# Fitting a nanobody to a biotin carboxyl carrier protein

The surface this nanobody covers is a patchwork of strands and loops, rich in acidic side chains with some hydrophobic ones among them. It belongs to the biotin carboxyl carrier protein of acetyl-CoA carboxylase from Eubacterium. Every structure and binding outcome here comes from a model, not a measurement.

Target sequence: MGIDDIKNLIREVSQADIDTFEYEENNTRVYISKNSGGNNVSENISTEKNITKTDIADINMDNKEENINEKEIISPLVGTVYLAPGENEEPFVSVGDKIEKGQIVAIVEAMKLMNEIEADCSGTLKKICVKNGEAVEYAQSLFIIEE

Starting nanobody: EVQLQASGGGLVQAGGSLRLSCAASGRTRYIQAMAWFRQAPGKEREFVTAIGFSGDSTSYTDSVKGRFTISRDNAKNTVYLEMNSLKPEDTAVYYCATRGVGGINKVESPEKIKYWGQGTQVTVSS

Computed backbone of the complex, before any changes:
């Protein structure tokens, strides 16, 4: 297993809609757990990764932005997301806004029931991950907040 | 659709204190950040302070830091401004304001405000 294979694996797992990934090949075991709700029973299996950290660190140098005081606000249900209180109204939040825990940031409509989505953390809105009127899945990221 | 009613102004001597209230009514469910502005005679309306939805985030213009405290009671849809160590320069009509939705940065300039209260006069004598 080459370093390029590990980089591709990390990229694919990071982009995949899964919480955990486990792979074992000969004398190498890879276990990746994302901090995305659900139960993270075993997060840190470290010894097999030591020989690859140097190359991973070099790649991560280009991403020296604040290492991830970022939190996601996710949809707790499947439905249609609306980013504003009504059709012709301004969005609840815009990129750059200061967001407070408990603040309503979106509505997810399911079966004609409107579910107000509250921020579960405080910070600055970095990204809106969905478009108004988009179908969203359970645990899908709606917003990224930098604390 | 949102109405704001400011009250609590009055005449006070320098060094004194006042407490302003701003009660919101109408469509208040989605009101997030709220702010106080003031307008002295012959001057433009200027930002004084703002508070976010939960009350954890606050912002103050430099001239009032340490003297003014903003707070809110969401159960009563009311925002308060405690003004201490008042100076003659604080004499103005004080307006409460909101955009409705949006965080604290959406209420820190007059052009971003959608709803204004009628104002309450604060006069600080020397």
């Amino acid at each position: 297993m080459g370093i390029d294979d590990i980089k591709n694996l990390i990229r694919e797992v990071s982009q995949a809609d899964i919480d955990t990934f486990e792979y074992e090949e000969n004398n190498t075991r890879v276990y990746i757990s994302k901090n995305s709700g659900g139960n993270n029973v075993s997060e840190n299996i470290s010894t097999e990764k030591n020989i690859t950290k140097t190359d991973i660190a070099d790649i991560n140098m280009d991403n020296k932005e604040e290492n991830i005081n970022e939190k996601e606000i996710i949809s707790p249900l499947v439905g249609t997301v609306y980013l504003a209180p009504g059709e012709n109204e301004e969005p609840f939040v815009s990129v750059g806004d200061k967001i407070e825990k408990g603040q309503i940031v979106a509505i997810v409509e399911a079966m004609k029931l409107m579910n107000e989505i509250e921020a579960d953390c405080s910070g600055t809105l970095k990204k809106i991950c969905v478009k108004n009127g988009e179908a969203v899945e359970y645990a899908q990221s709606l917003f990224i907040i930098e604390e | 659709e949102v109405q704001l009613q400011a009250s609590g102004g009055g005449l006070v001597q320098a060094g004194g204190s006042l407490r302003l209230s701003c009660a919101a009514s109408g469509r208040t469910r989605y009101i997030q950040a709220m702010a106080w502005f003031r307008q002295a005679p012959g001057k433009e309306r200027e930002f004084v302070t703002a508070i976010g939805f939960s009350g954890d985030s606050t912002s103050y213009t430099d001239s009032v830091k340490g003297r003014f405290t903003i707070s809110r009671d969401n159960a009563k849809n009311t925002v308060y401004l405690e003004m201490n160590s008042l100076k003659p320069e604080d004499t103005a009509v004080y307006y409460c304001a909101t955009r409705g939705v949006g965080g604290i940065n959406k209420v820190e300039s007059p052009e971003k405000i959608k709803y204004w209260g009628q104002g309450t006069q604060v006069t600080v004598s020397s």

Numbering runs sequentially along each chain, not by an antibody scheme. Initially, the binder's CDR1 loop meets target Pro85, Glu89, Phe92 and Glu116, CDR2 gathers around Glu100, and CDR3 reaches from Glu90 to Lys98. Each design makes one substitution in the best design so far and is compared with it.

## The CDR2 flank and the CDR3 loop

Q: Is the S57Y design, altered in CDR2, predicted to bind more tightly than the starting nanobody?

A: Yes, much more tightly. Binder Ser57 hydrogen-bonds to target Glu100, whereas tyrosine packs against both Glu100 and Lys98. A broad ring lying against the carbon stems of these charged residues seems to be worth more than serine's bonds. S57Y is carried forward.

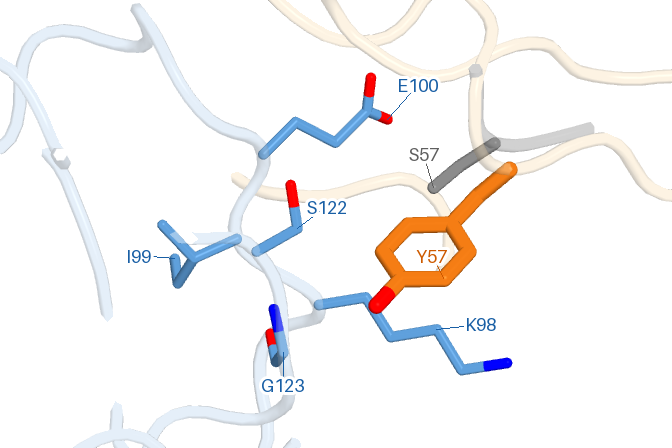
S57Y near target Lys98 and Glu100, with the old side chain gray, the new one orange and target residues blue. The close-ups each come from a single predicted structure, whose polar contacts are dashed; some don't hold up in repeat predictions, and the text doesn't count them.

Q: Would G102R, in CDR3, disrupt predicted binding?

A: Yes, severely. Binder Gly102 makes a backbone-to-backbone hydrogen bond with target Phe92. Arginine forms salt bridges with target Glu90 and Asp97, but the backbone bond goes, along with some CDR2 packing. Complementary charge apparently cannot replace a close backbone fit.

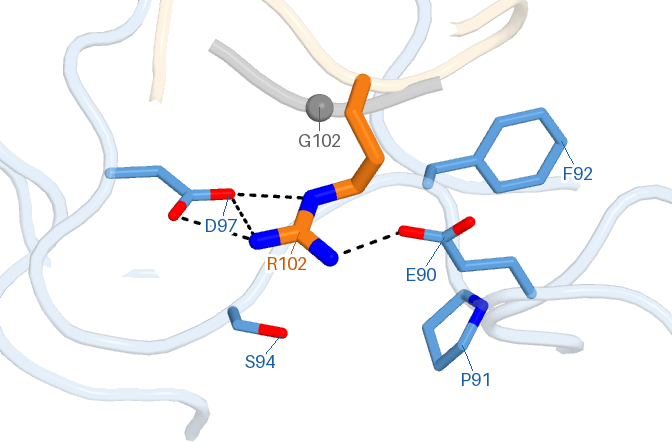
G102R near target Glu90, Phe92 and Asp97.

Q: What is the predicted outcome of V101T in CDR3?

A: A large reduction. Binder Val101 rests against target Pro85, Glu90 and Phe92. Threonine, similar in shape but polar, packs only on Pro85 and hydrogen-bonds to the backbone of Glu90 and Pro91. Binder Gly102 also loses its bond to Phe92, so this spot probably needs a nonpolar group.

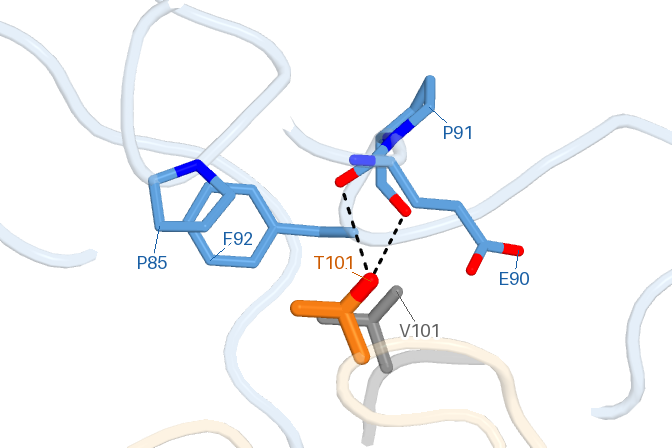
V101T near target Pro85, Glu90, Pro91 and Phe92.

Q: Is R99S, in CDR3, good or bad for modelled binding?

A: Bad. Binder Arg99 forms a salt bridge with target Glu90, while the short, neutral serine makes no lasting contact. The Gly102 backbone bond disappears too, suggesting that the bridge helps position the loop.

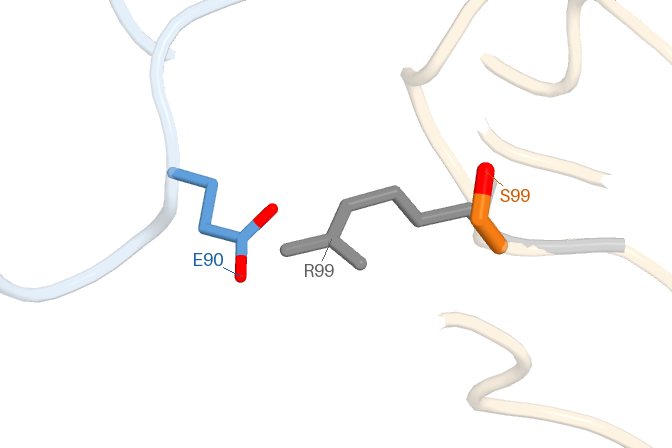
R99S near target Glu90.

Q: Does G103L, in CDR3, improve predicted recognition of the target?

A: No, recognition worsens sharply. Binder Gly103 only grazes target Asp97 and Lys98. With leucine, the model finds no reliable placement for the binder, so contacts cannot explain the loss. The loop may need glycine's small size or flexibility.

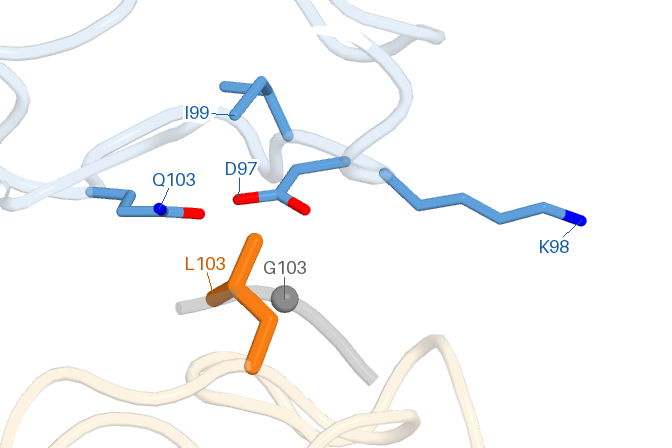
G103L near target Asp97 and Lys98.

## The loops facing target Phe92, Asp97 and Glu100

Q: Is the G52T design, altered in CDR2, expected to bind more tightly than the best design so far?

A: No, far more weakly. Binder Gly52 lightly brushes target Glu100. Threonine hydrogen-bonds to that glutamate and packs against it, but binder Phe53 and Ser54 stop packing there. The added contact seems to come at its neighbours' expense.

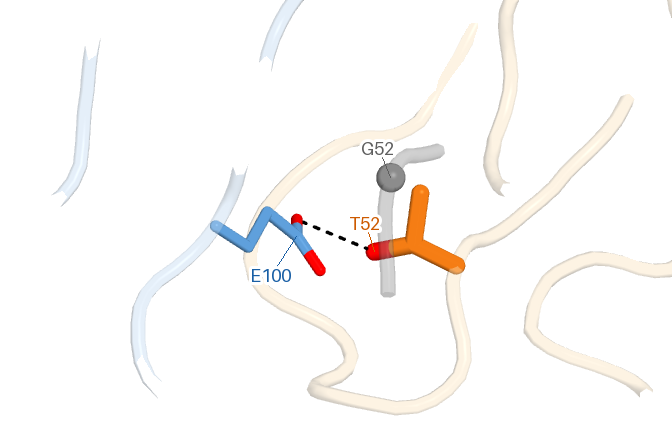
G52T near target Glu100.

Q: Would G55K, also in CDR2, disrupt modelled binding?

A: Yes, badly. The backbone of binder Gly55 hydrogen-bonds to target Glu100. Despite its opposite charge, lysine finds no stable contact, and binder Ser54 loses its packing on Glu100. Glycine may permit a backbone shape that other residues resist.

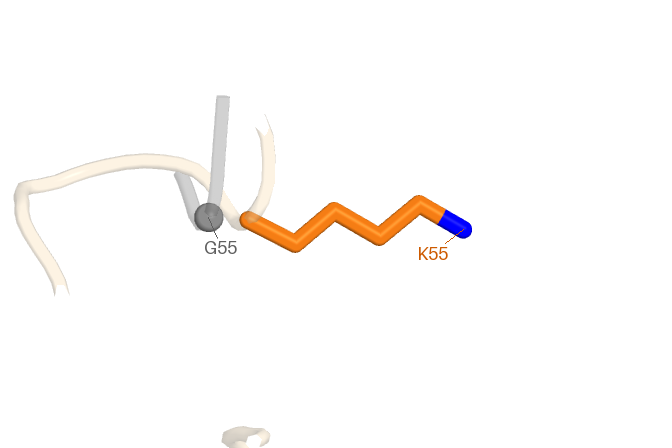
G55K, with the old binder laid onto the new pose and no target residue close enough to draw.

Q: What does the model predict for G102I in CDR3?

A: A steep drop in binding. Glycine supplies the backbone bond to target Phe92, while the isoleucine design has no dependable pose to inspect. A branched side chain plausibly obstructs so close an approach.

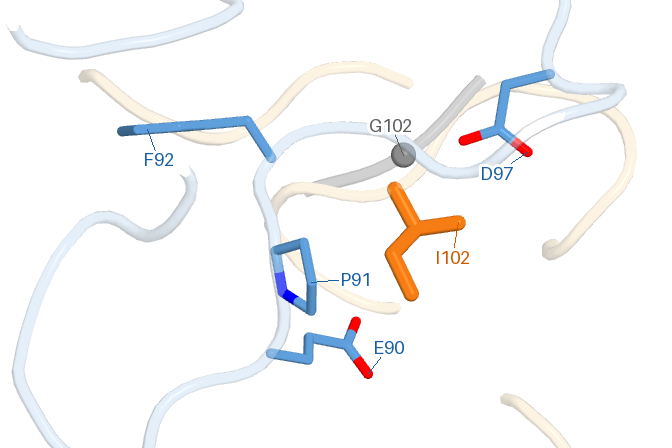
G102I laid onto the earlier design's pose, near target Glu90, Phe92 and Asp97.

Q: Good or bad for predicted binding: N105Y in CDR3?

A: Very bad. Binder Asn105 hydrogen-bonds to target Asp97, whereas tyrosine packs on Gly96 and Asp97 without that bond. Binder Val101 loses contact with target Glu90, and binder Gly102 its bond to Phe92. The ring may push the loop out of place.

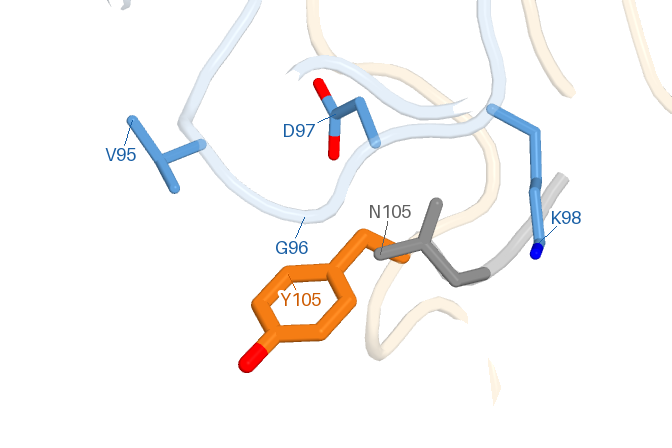
N105Y near target Gly96 and Asp97.

Q: Does I104L, in CDR3, improve computed recognition?

A: No, it is much poorer. Binder Ile104 packs against target Lys98, but leucine keeps no consistent contact. The two are isomers, so the position of the branch probably matters more than hydrophobicity alone.

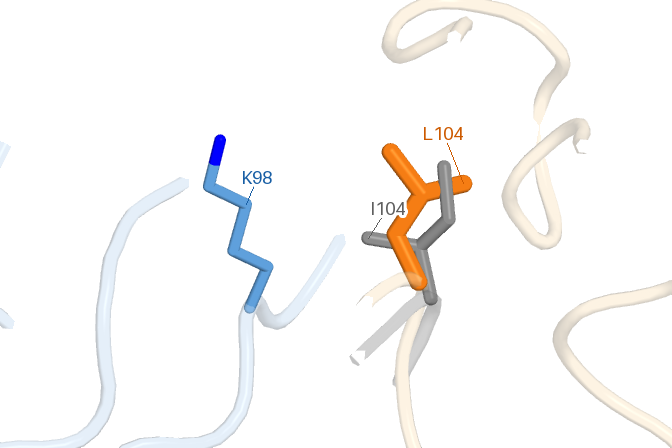
I104L near target Lys98.

## The Glu100 region and the Phe92 backbone

Q: Is the Y57H design, altered in CDR2, predicted to bind more tightly?

A: No, binding is much weaker. Binder Tyr57 spans target Lys98 and Glu100. Histidine packs on Glu100 and hydrogen-bonds to it but, like serine, misses Lys98. This supports the idea that tyrosine's reach is what counts.

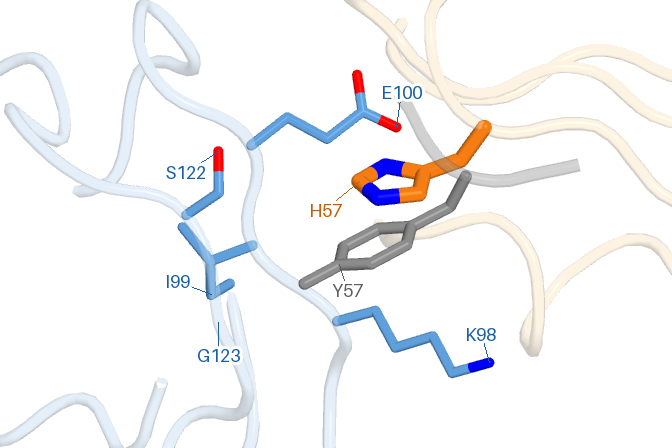
Y57H near target Lys98 and Glu100.

Q: Would G55M, in CDR2, disrupt predicted binding?

A: Yes, greatly. Methionine gives up glycine's backbone bond to target Glu100 and hardly meets that residue. Farther away, binder Tyr30 loses packing on target Glu116, and binder Asn105 its bond to Asp97. Since charged and nonpolar replacements both fare poorly, glycine's backbone freedom is the likely requirement.

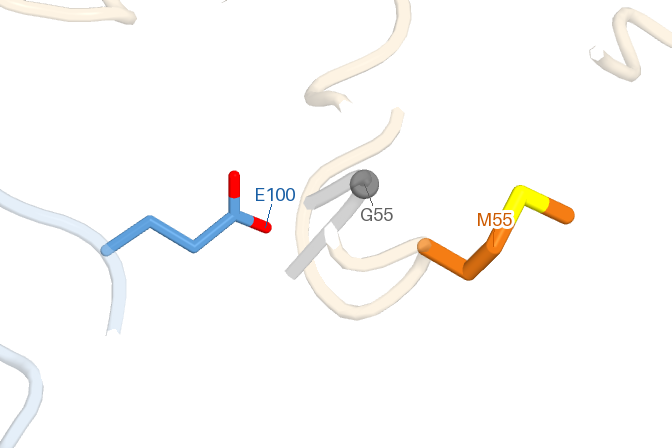
G55M near target Glu100.

Q: What is the modelled outcome of S54W in CDR2?

A: A reduction. Binder Ser54 hydrogen-bonds to target Glu100 through both backbone and side chain. Tryptophan keeps the backbone bond and extends packing to target Gly102 and Gln103, and CDR3 gains contacts. Yet the hydroxyl's bond is gone and binder Phe53 lets go of Glu100, losses that apparently outweigh the gains.

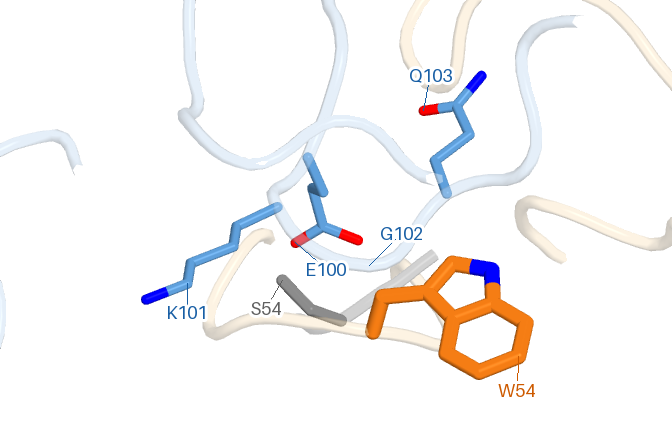
S54W near target Glu100, Gly102 and Gln103.

Q: Is G102L, in CDR3, good or bad for predicted binding?

A: Very bad. Leucine packs against target Phe92 but forfeits glycine's backbone bond to it, and binder Arg29 and Tyr30 stop packing on target Glu116. As with arginine and isoleucine, there seems to be no room for a bulky side chain.

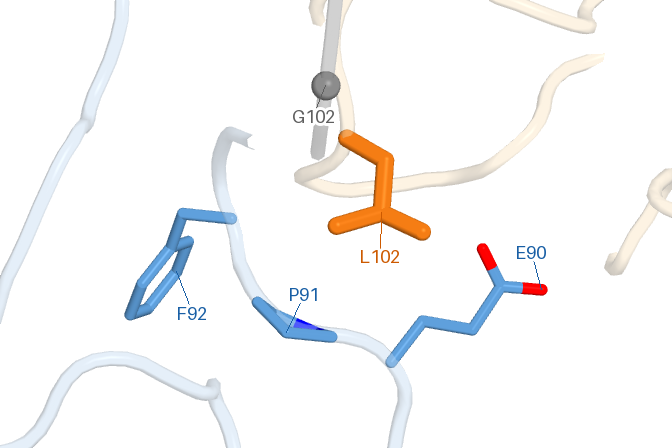
G102L near target Glu90, Pro91 and Phe92, with the old binder laid onto the new pose.

Q: Does D56E, in CDR2, improve predicted recognition?

A: Yes, recognition improves. Binder Asp56 contacts target Glu100 through a backbone hydrogen bond. Glutamate instead packs on Glu100 and hydrogen-bonds to target Ser122. Elsewhere, binder Asn105 gains a bond to the backbone of target Lys98, while binder Phe53 loses packing on Glu100. The charge is unchanged, so the extra length probably helps. D56E is carried forward alongside S57Y.

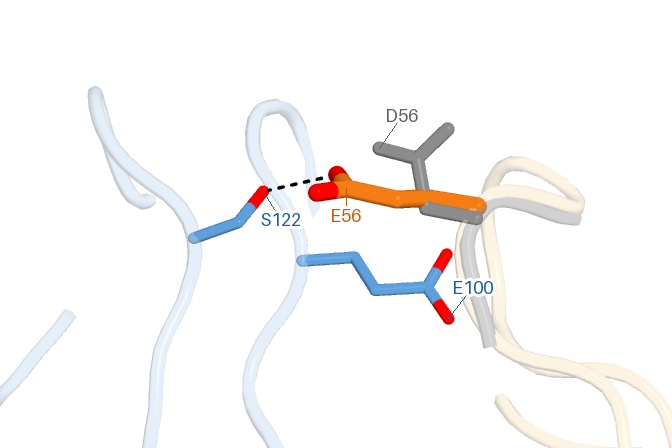
D56E near target Glu100 and Ser122.

Q: With Glu56 now in the binder, is the G102R design expected to bind more tightly?

A: No, far more weakly. Arginine again bridges to target Glu90 and Asp97 and adds a hydrogen bond to Ser94, but the backbone bond to Phe92 is lost. Binder Glu56 and Tyr57 also shed contacts, suggesting that the disturbance spreads to CDR2.

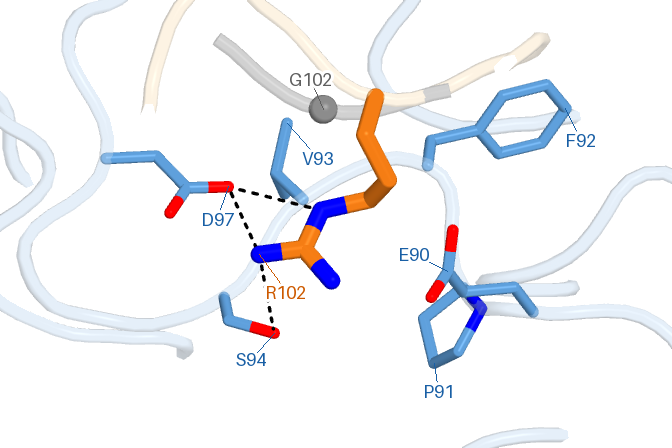
G102R near target Glu90, Phe92, Ser94 and Asp97.

## The whole interface

The best design overall carries S57Y and D56E. It is predicted to bind far better than the starting nanobody, with moderate confidence in the modelled interface.

Final sequence: EVQLQASGGGLVQAGGSLRLSCAASGRTRYIQAMAWFRQAPGKEREFVTAIGFSGEYTSYTDSVKGRFTISRDNAKNTVYLEMNSLKPEDTAVYYCATRGVGGINKVESPEKIKYWGQGTQVTVSS

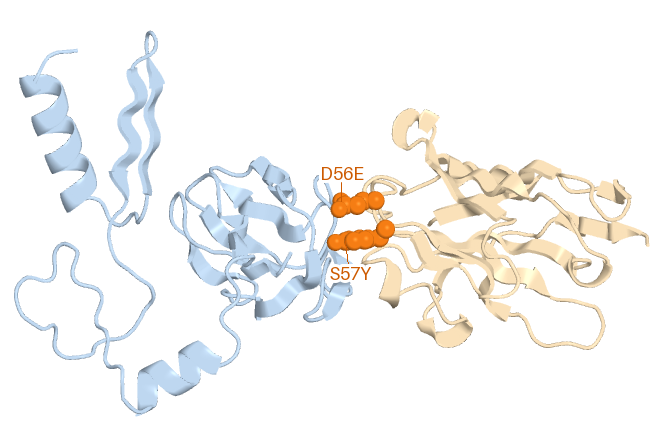
The final complex, with the target pale blue, the binder pale orange and the side chains that differ from the start as orange spheres.

Around target Glu100, the predictions favor a CDR2 loop rich in backbone hydrogen bonds, with glycine at binder positions 52 and 55 and a small hydroxyl at 54. They favor glutamate at 56, reaching target Ser122, and tyrosine at 57, spanning target Lys98 and Glu100.

In CDR3, they favor a long positive side chain at 99 for target Glu90, nonpolar valine at 101 against Phe92, and glycine at 102 and 103. Isoleucine at 104 suits target Lys98, and compact, polar asparagine at 105 suits Asp97. Binder Arg27, Arg29, Tyr30 and Lys106 also contribute contacts, though no substitution tests them.

The predictions disfavor adding side chains at these glycines, even ones with attractive charge, and giving up the backbone bond to target Phe92 for new side-chain contacts.